Mutating a minibinder against a DUF559 domain-containing protein

The target, a DUF559 domain-containing protein: MHIKWIRARRLRNEGTDAERRLWHYLRQRQLAGHKFRRQYPLAGYIVDFVCVPARLVIELDGGQHLDAIDYDRRRTEVLGREGYRVLRFWNDEVLLRTEDVVGEIFRVLEERSRA

The starting binder, 73 residues long: MTPIERAEEELIRDAAAGRLKPHVIYNRAMDLYVKNPDGPNAPALKRLIVASYRELERRHREANGSLRRLFGQ

The binder lay against the target with its second and third helices. Helix 2 crossed a target strand running from Arg85 to Trp90 and reached the helices on either side, one bearing Asp72, Arg73 and Thr76, the other Glu104 and Arg107. Helix 3 ran past target Ile69, Trp90 and Asp92 toward Arg10. The structures, like the verdicts on whether a mutation raised, lowered or preserved binding, were computed rather than measured. Each candidate was made from the best design so far, called the parent.

1. N27D ranked far worse than the starting design. Binder Asn27, in helix 2, had rested against target Leu87 and Arg88 and formed a hydrogen bond to the Arg88 backbone. With aspartate there, the binder could not be placed reliably. Aspartate has nearly the shape of asparagine, but it is charged and its side chain cannot donate a hydrogen bond, so the neutral amide was probably what suited this strand.

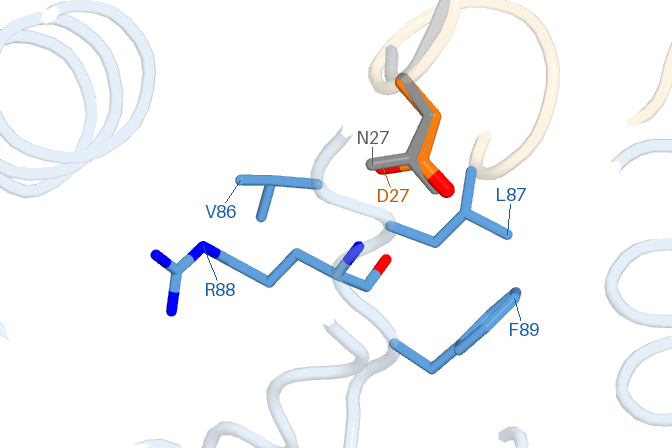
N27D laid onto the parent's pose, with the old side chain gray, the new one orange, and target Val86, Leu87, Arg88 and Phe89 blue. Only one of the repeated predictions is pictured each time, with dashes for its possible hydrogen bonds; a bond that most other predictions lack is treated as absent in the text.

2. R68V was predicted to strengthen binding, and this candidate became the parent. Binder Arg68, late in helix 3, had sat close to another positive charge, target Arg10. Valine instead made contact with target Arg7. Relief of the repulsion, the new packing, or both may have helped.

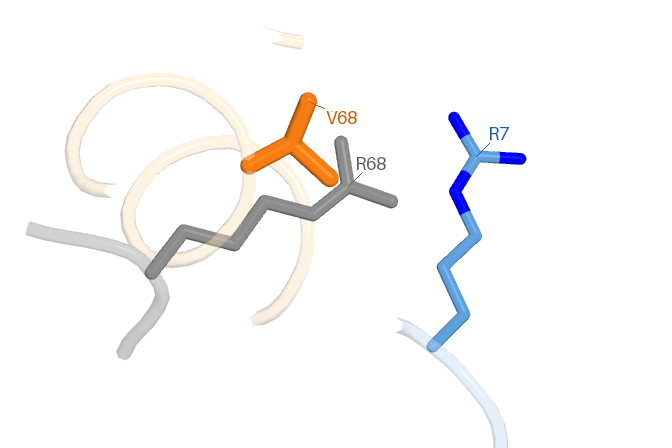
R68V beside target Arg7, with the old binder laid onto the new pose.

3. Y53L+H60Q was computed to be strongly unfavorable. In helix 3 of the parent, Tyr53 had nestled against target Ala68, Ile69 and Trp90 and hydrogen-bonded to the backbone of His65, while binder His60 had hydrogen-bonded to target Asp92. The candidate gave no trustworthy complex. Leucine lacks the reach and polar tip of tyrosine, a plausible cause, but this pair alone could not show which mutation was responsible.

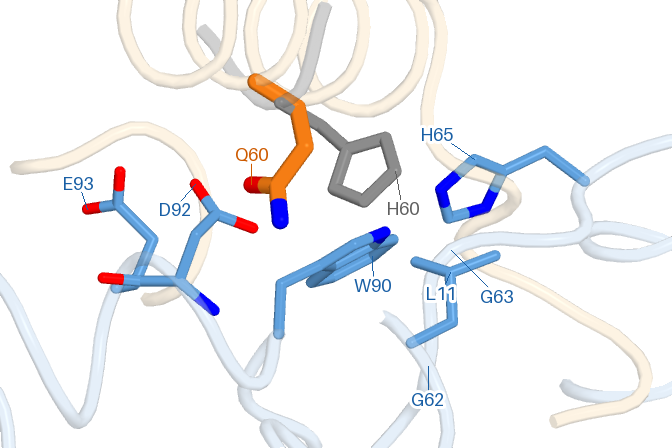
H60Q laid onto the parent's pose, near target Gly62, Trp90 and Asp92.

4. With N27L, predicted binding was greatly reduced, and the binder's position became uncertain. Leucine is close to asparagine in size and might have covered target Leu87 and Arg88, but its side chain cannot bond to the strand's backbone. Since a charged and a nonpolar replacement had both fared badly, the hydrogen bond from binder Asn27 looked like an anchor.

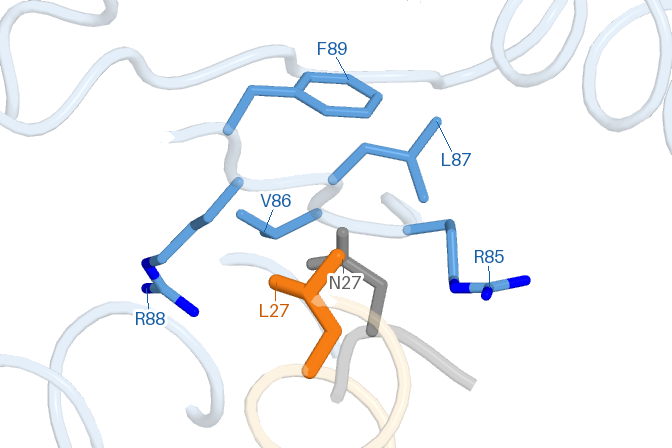
N27L against the target strand from Arg85 to Phe89.

5. A63L left predicted binding essentially unchanged and was not kept. Binder Ala63, in helix 3, had only grazed target Asp92 and Leu96. Leucine extended to target Arg10 and Glu14 as well, but all of these contacts were glancing. The extra hydrophobic bulk apparently found no pocket to fill.

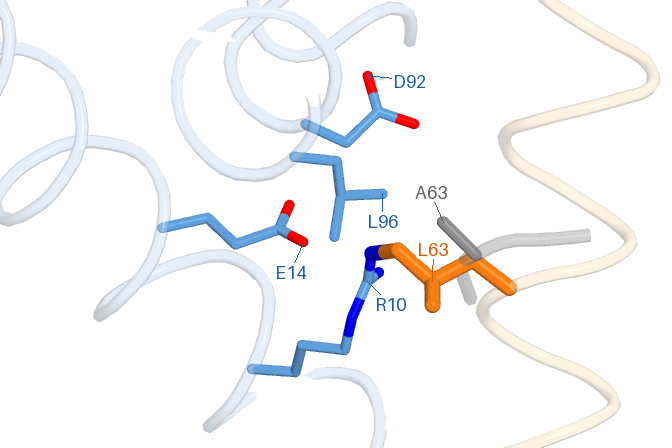
A63L among target Arg10, Glu14, Asp92 and Leu96.

6. D31Y+V68R ranked better, and both mutations were carried forward. Binder Asp31, in helix 2, had formed a salt bridge with target Arg85. Tyrosine gave up that charge pair but still lay against the arginine, whose flat guanidinium group is a common partner for aromatic rings. The restored binder Arg68 lost valine's contact with target Arg7 and found no stable replacement. Because this candidate differed from the starting design only by D31Y, its advantage over that design belonged to the tyrosine.

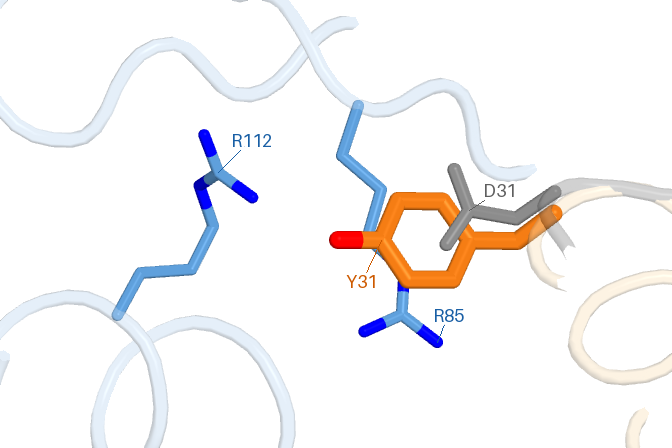
D31Y with target Arg85 and Arg112.

7. Y33V+N64W was predicted to weaken binding severely. Binder Tyr33, in helix 2, had leaned on target Arg73, whereas Asn64, in helix 3, had merely brushed target Leu11. No dependable model of the new complex emerged. Valine may have been too short to cover the arginine, or tryptophan too bulky for its surroundings; the two effects could not be separated.

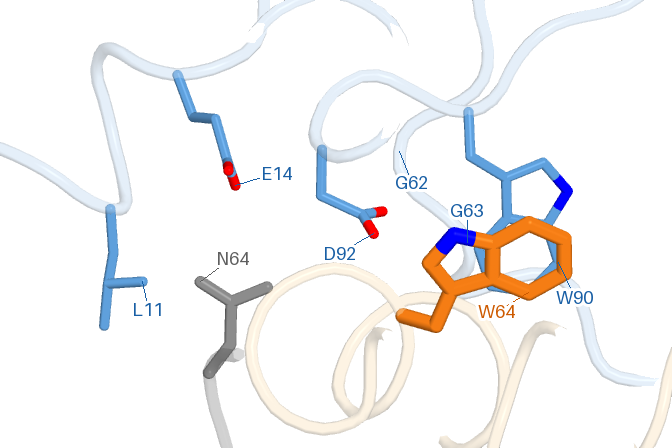
N64W laid onto the parent's pose, near target Leu11, Glu14 and Asp92.

8. N27H+N64M ranked far below the parent, with no well-defined binding position. It replaced both the binder amide that bonded to the backbone of target Arg88 and the one that skimmed target Leu11. Histidine can form hydrogen bonds, but its ring is larger and presents them at different angles. The earlier single mutations made position 27 the likelier cause, although Met64 may have contributed.

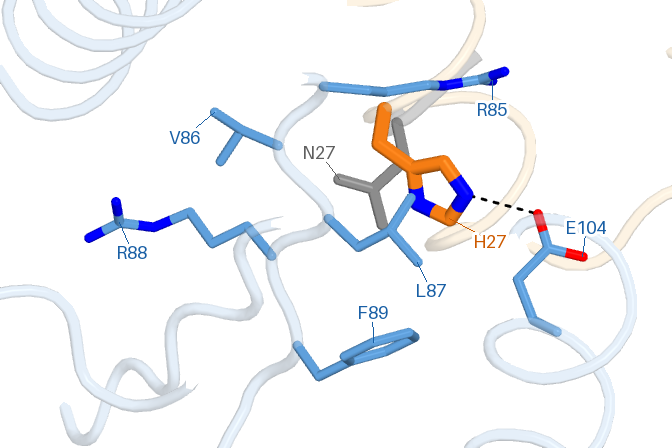
N27H beside target Leu87, Arg88, Phe89 and Glu104.

9. Y53F was predicted to diminish binding sharply. Binder Tyr53 had contacted target Ala68, Ile69 and Trp90, and although phenylalanine preserved the ring, the complex could no longer be modelled with confidence. Only a hydroxyl had been removed, which suggested that this position needed a polar tip. The hydrogen bond to target His65 seen in an earlier parent was not evident in this one, so the contacts did not fully explain the loss.

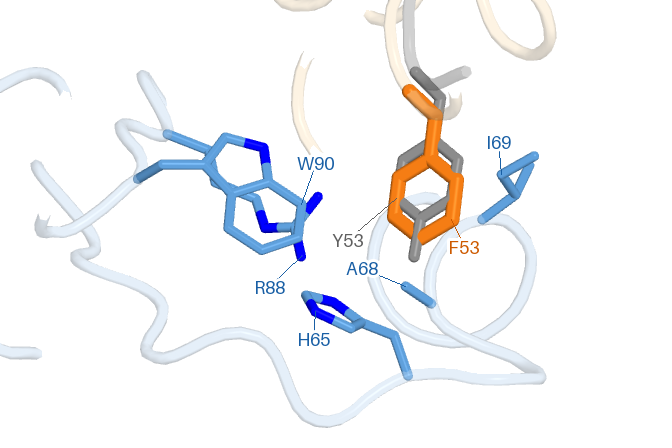
Y53F among target His65, Ala68, Ile69 and Trp90.

10. K21R+E57I was computed to be unfavorable. In the binder loop before helix 2, Arg21 kept the salt bridge that lysine had made with target Asp100. In helix 3, Ile57 touched target Trp90 as glutamate had. The visible loss lay elsewhere, in a salt bridge between binder Arg59 and target Glu93. That may have accounted for the decline, but it could not be traced to either mutation.

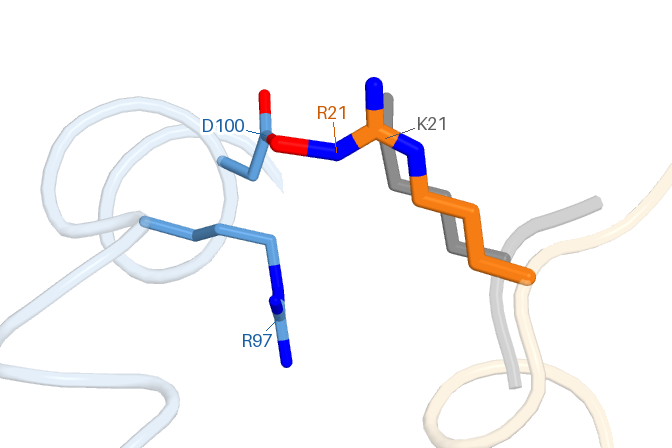
K21R near target Arg97 and Asp100.

11. Y53R+H60Q was predicted to boost binding and gave the next parent. Binder Arg53 stayed against target Ile69 and Trp90, lost the contact with Ala68, and added salt bridges to Asp61 and Asp72. Binder Gln60 remained beside target Asp92 but hydrogen-bonded to the Gly62 backbone instead. The gain came even though binder Arg59 lost its bridge to target Glu93 and binder Arg68 again approached target Arg10. H60Q had also appeared in candidate 3, alongside leucine, which pointed toward arginine as the important difference, though the parents differed too. Its long stem and charged tip seemed to suit a hydrophobic patch bordered by acids.

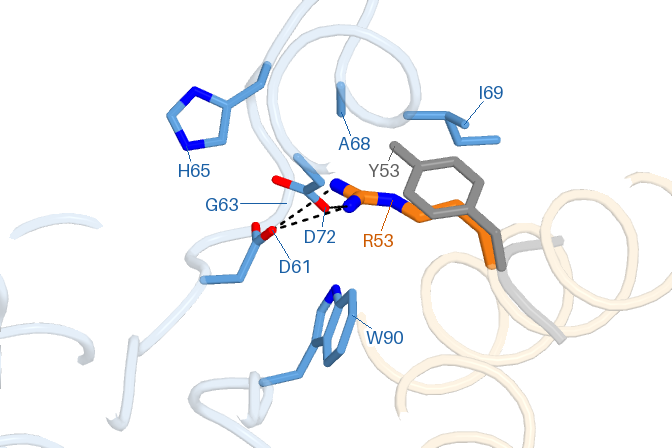
Y53R among target Asp61, Ile69, Asp72 and Trp90.

12. N64I ranked about level with the parent, which was retained. Binder Asn64 had made only faint contact with target Arg10, Leu11 and Glu14, while isoleucine settled against Leu11. Pairing two hydrophobic side chains is often useful, but here, toward the edge of the interface, it may have buried too little surface to matter.

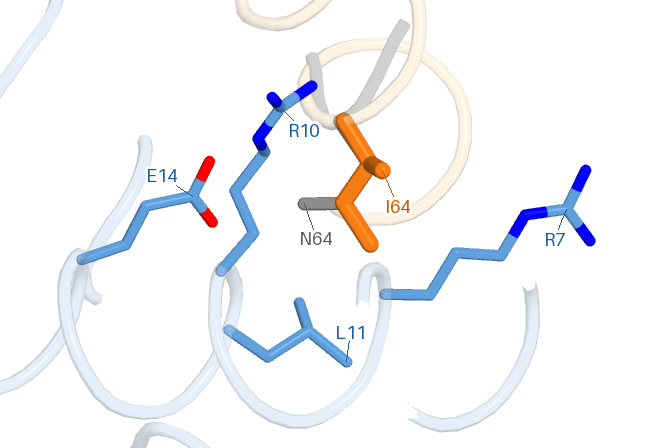
N64I near target Arg7, Arg10, Leu11 and Glu14.

13. R61N was computed to be roughly neutral and was not carried forward. Neither arginine nor asparagine at this helix 3 position held a lasting contact with the target. Binder Arg68 no longer sat close to the like charge of target Arg10, yet that brought no clear benefit, so removing this repulsion did not guarantee a gain.

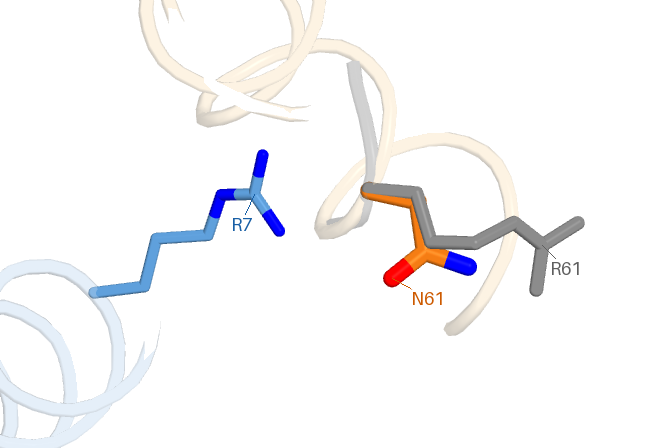
R61N with target Arg7.

14. M30R greatly reduced predicted binding and left no convincing bound arrangement. Binder Met30, in helix 2, had fitted against Asp72, Arg73 and Thr76 on a target helix. An arginine there might seem able to pair with Asp72, but that acid was already engaged by binder Arg53, and target Arg73 offered a like charge next door. The spot probably favored a flexible, uncharged side chain.

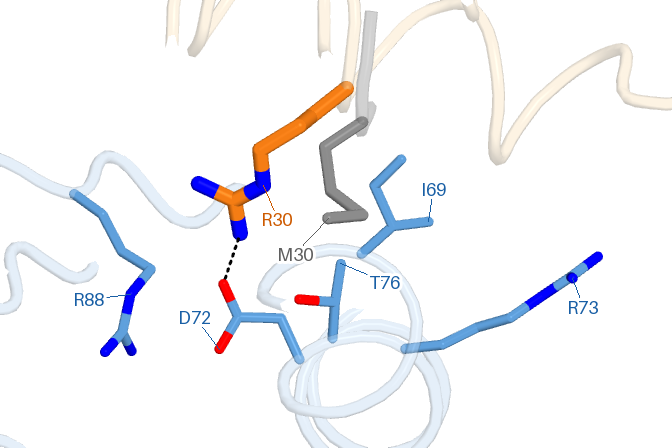
M30R against target Asp72, Arg73, Thr76 and Arg88.

15. With H23Y, predicted binding was improved, and the mutation was kept. Binder His23, in helix 2, had touched target Phe89 and Glu104. Tyrosine held those contacts and extended to Trp90 and Glu93, so the larger ring likely covered this partly aromatic surface more fully. Binder Arg59 also regained its salt bridge with target Glu93 and was no longer close to target Arg97, which may have added to the benefit.

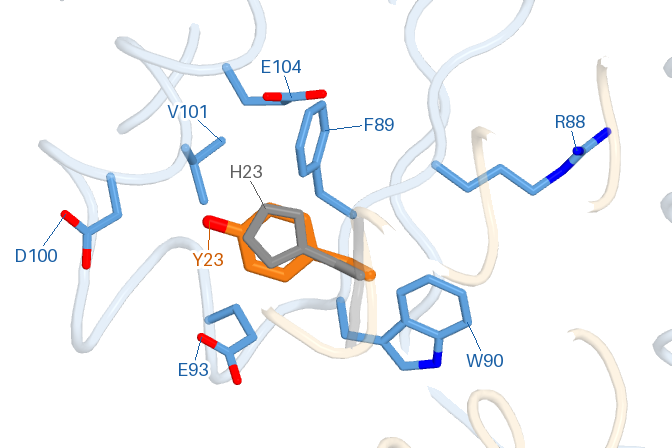
H23Y among target Phe89, Trp90, Glu93 and Glu104.

16. R28W ranked far worse. Binder Arg28, in helix 2, had been close to the like charge of target Arg107, yet replacing it left the binder without a reliable placement. The parent's contacts did not explain this. Tryptophan may have been too bulky, or the arginine may still have been attracted to target Glu104, its salt-bridge partner in the starting design.

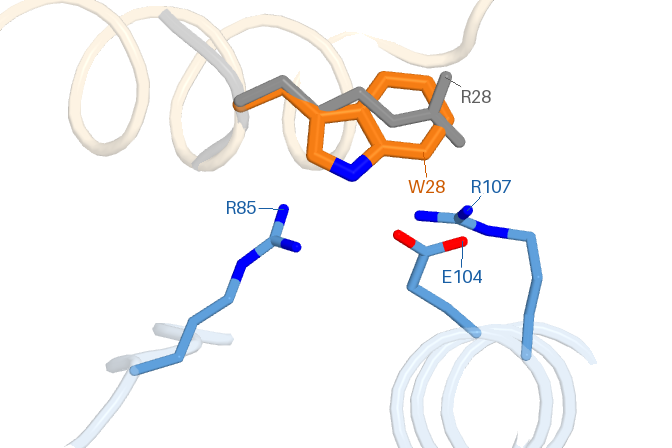
R28W laid onto the parent's pose, near target Arg85, Glu104 and Arg107.

17. K21Q+L56Y was predicted to weaken binding substantially. Binder Lys21 had rested on target Asp100, whereas glutamine only brushed Arg97. In helix 3, Tyr56 kept leucine's contact with target Trp90, reached Asp92 and hydrogen-bonded to the Gly62 backbone. Elsewhere, binder Tyr23 and Val24 both lost target Glu104, binder Arg53 lost its bridge to target Asp72, and binder Arg59 came near the like charge of target Arg97. New contacts with target Val101 and Arg7 evidently did not compensate. The pattern suggested that the whole binder had shifted, though either mutation could have caused it.

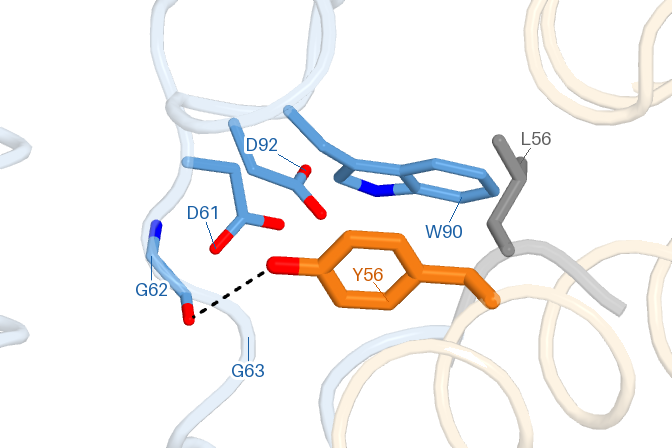
L56Y near target Gly62, Trp90 and Asp92.

The best design was candidate 15, which carried H23Y+D31Y+Y53R+H60Q, had a confidently predicted interface and ranked far better than the start: MTPIERAEEELIRDAAAGRLKPYVIYNRAMYLYVKNPDGPNAPALKRLIVASRRELERRQREANGSLRRLFGQ

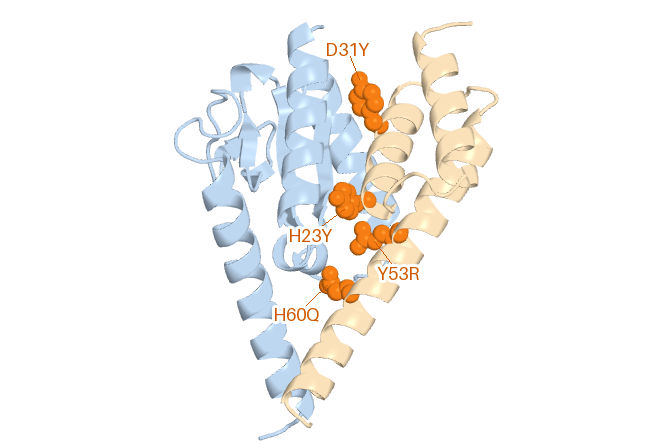
The final complex, with the target pale blue, the binder pale orange, and the side chains that differ from the start as orange spheres.

The predictions favored a binder whose helix 2 gripped the target strand through Asn27, with its neutral amide bonded to the backbone of target Arg88. On either side they favored tyrosines, Tyr23 over target Phe89 and Trp90, and Tyr31 against target Arg85. They also preferred uncharged Met30 to arginine against the target helix bearing Asp72 and Arg73.

On helix 3, position 53 appeared to need a long side chain with a polar end. Arginine, tested together with Gln60, did best, touching target Ile69 while pairing with Asp61 and Asp72. Binder Lys21, Tyr33 and Leu56 seemed worth preserving, although each was changed only as part of a pair. Single mutations at binder positions 61, 63 and 64 made little difference.

The predictions argued against replacing binder Asn27, placing a purely nonpolar residue at 53, introducing a positive charge at 30, or exchanging Arg28 for a bulky aromatic. They also disfavored new local contacts that came at the expense of established ones across the interface.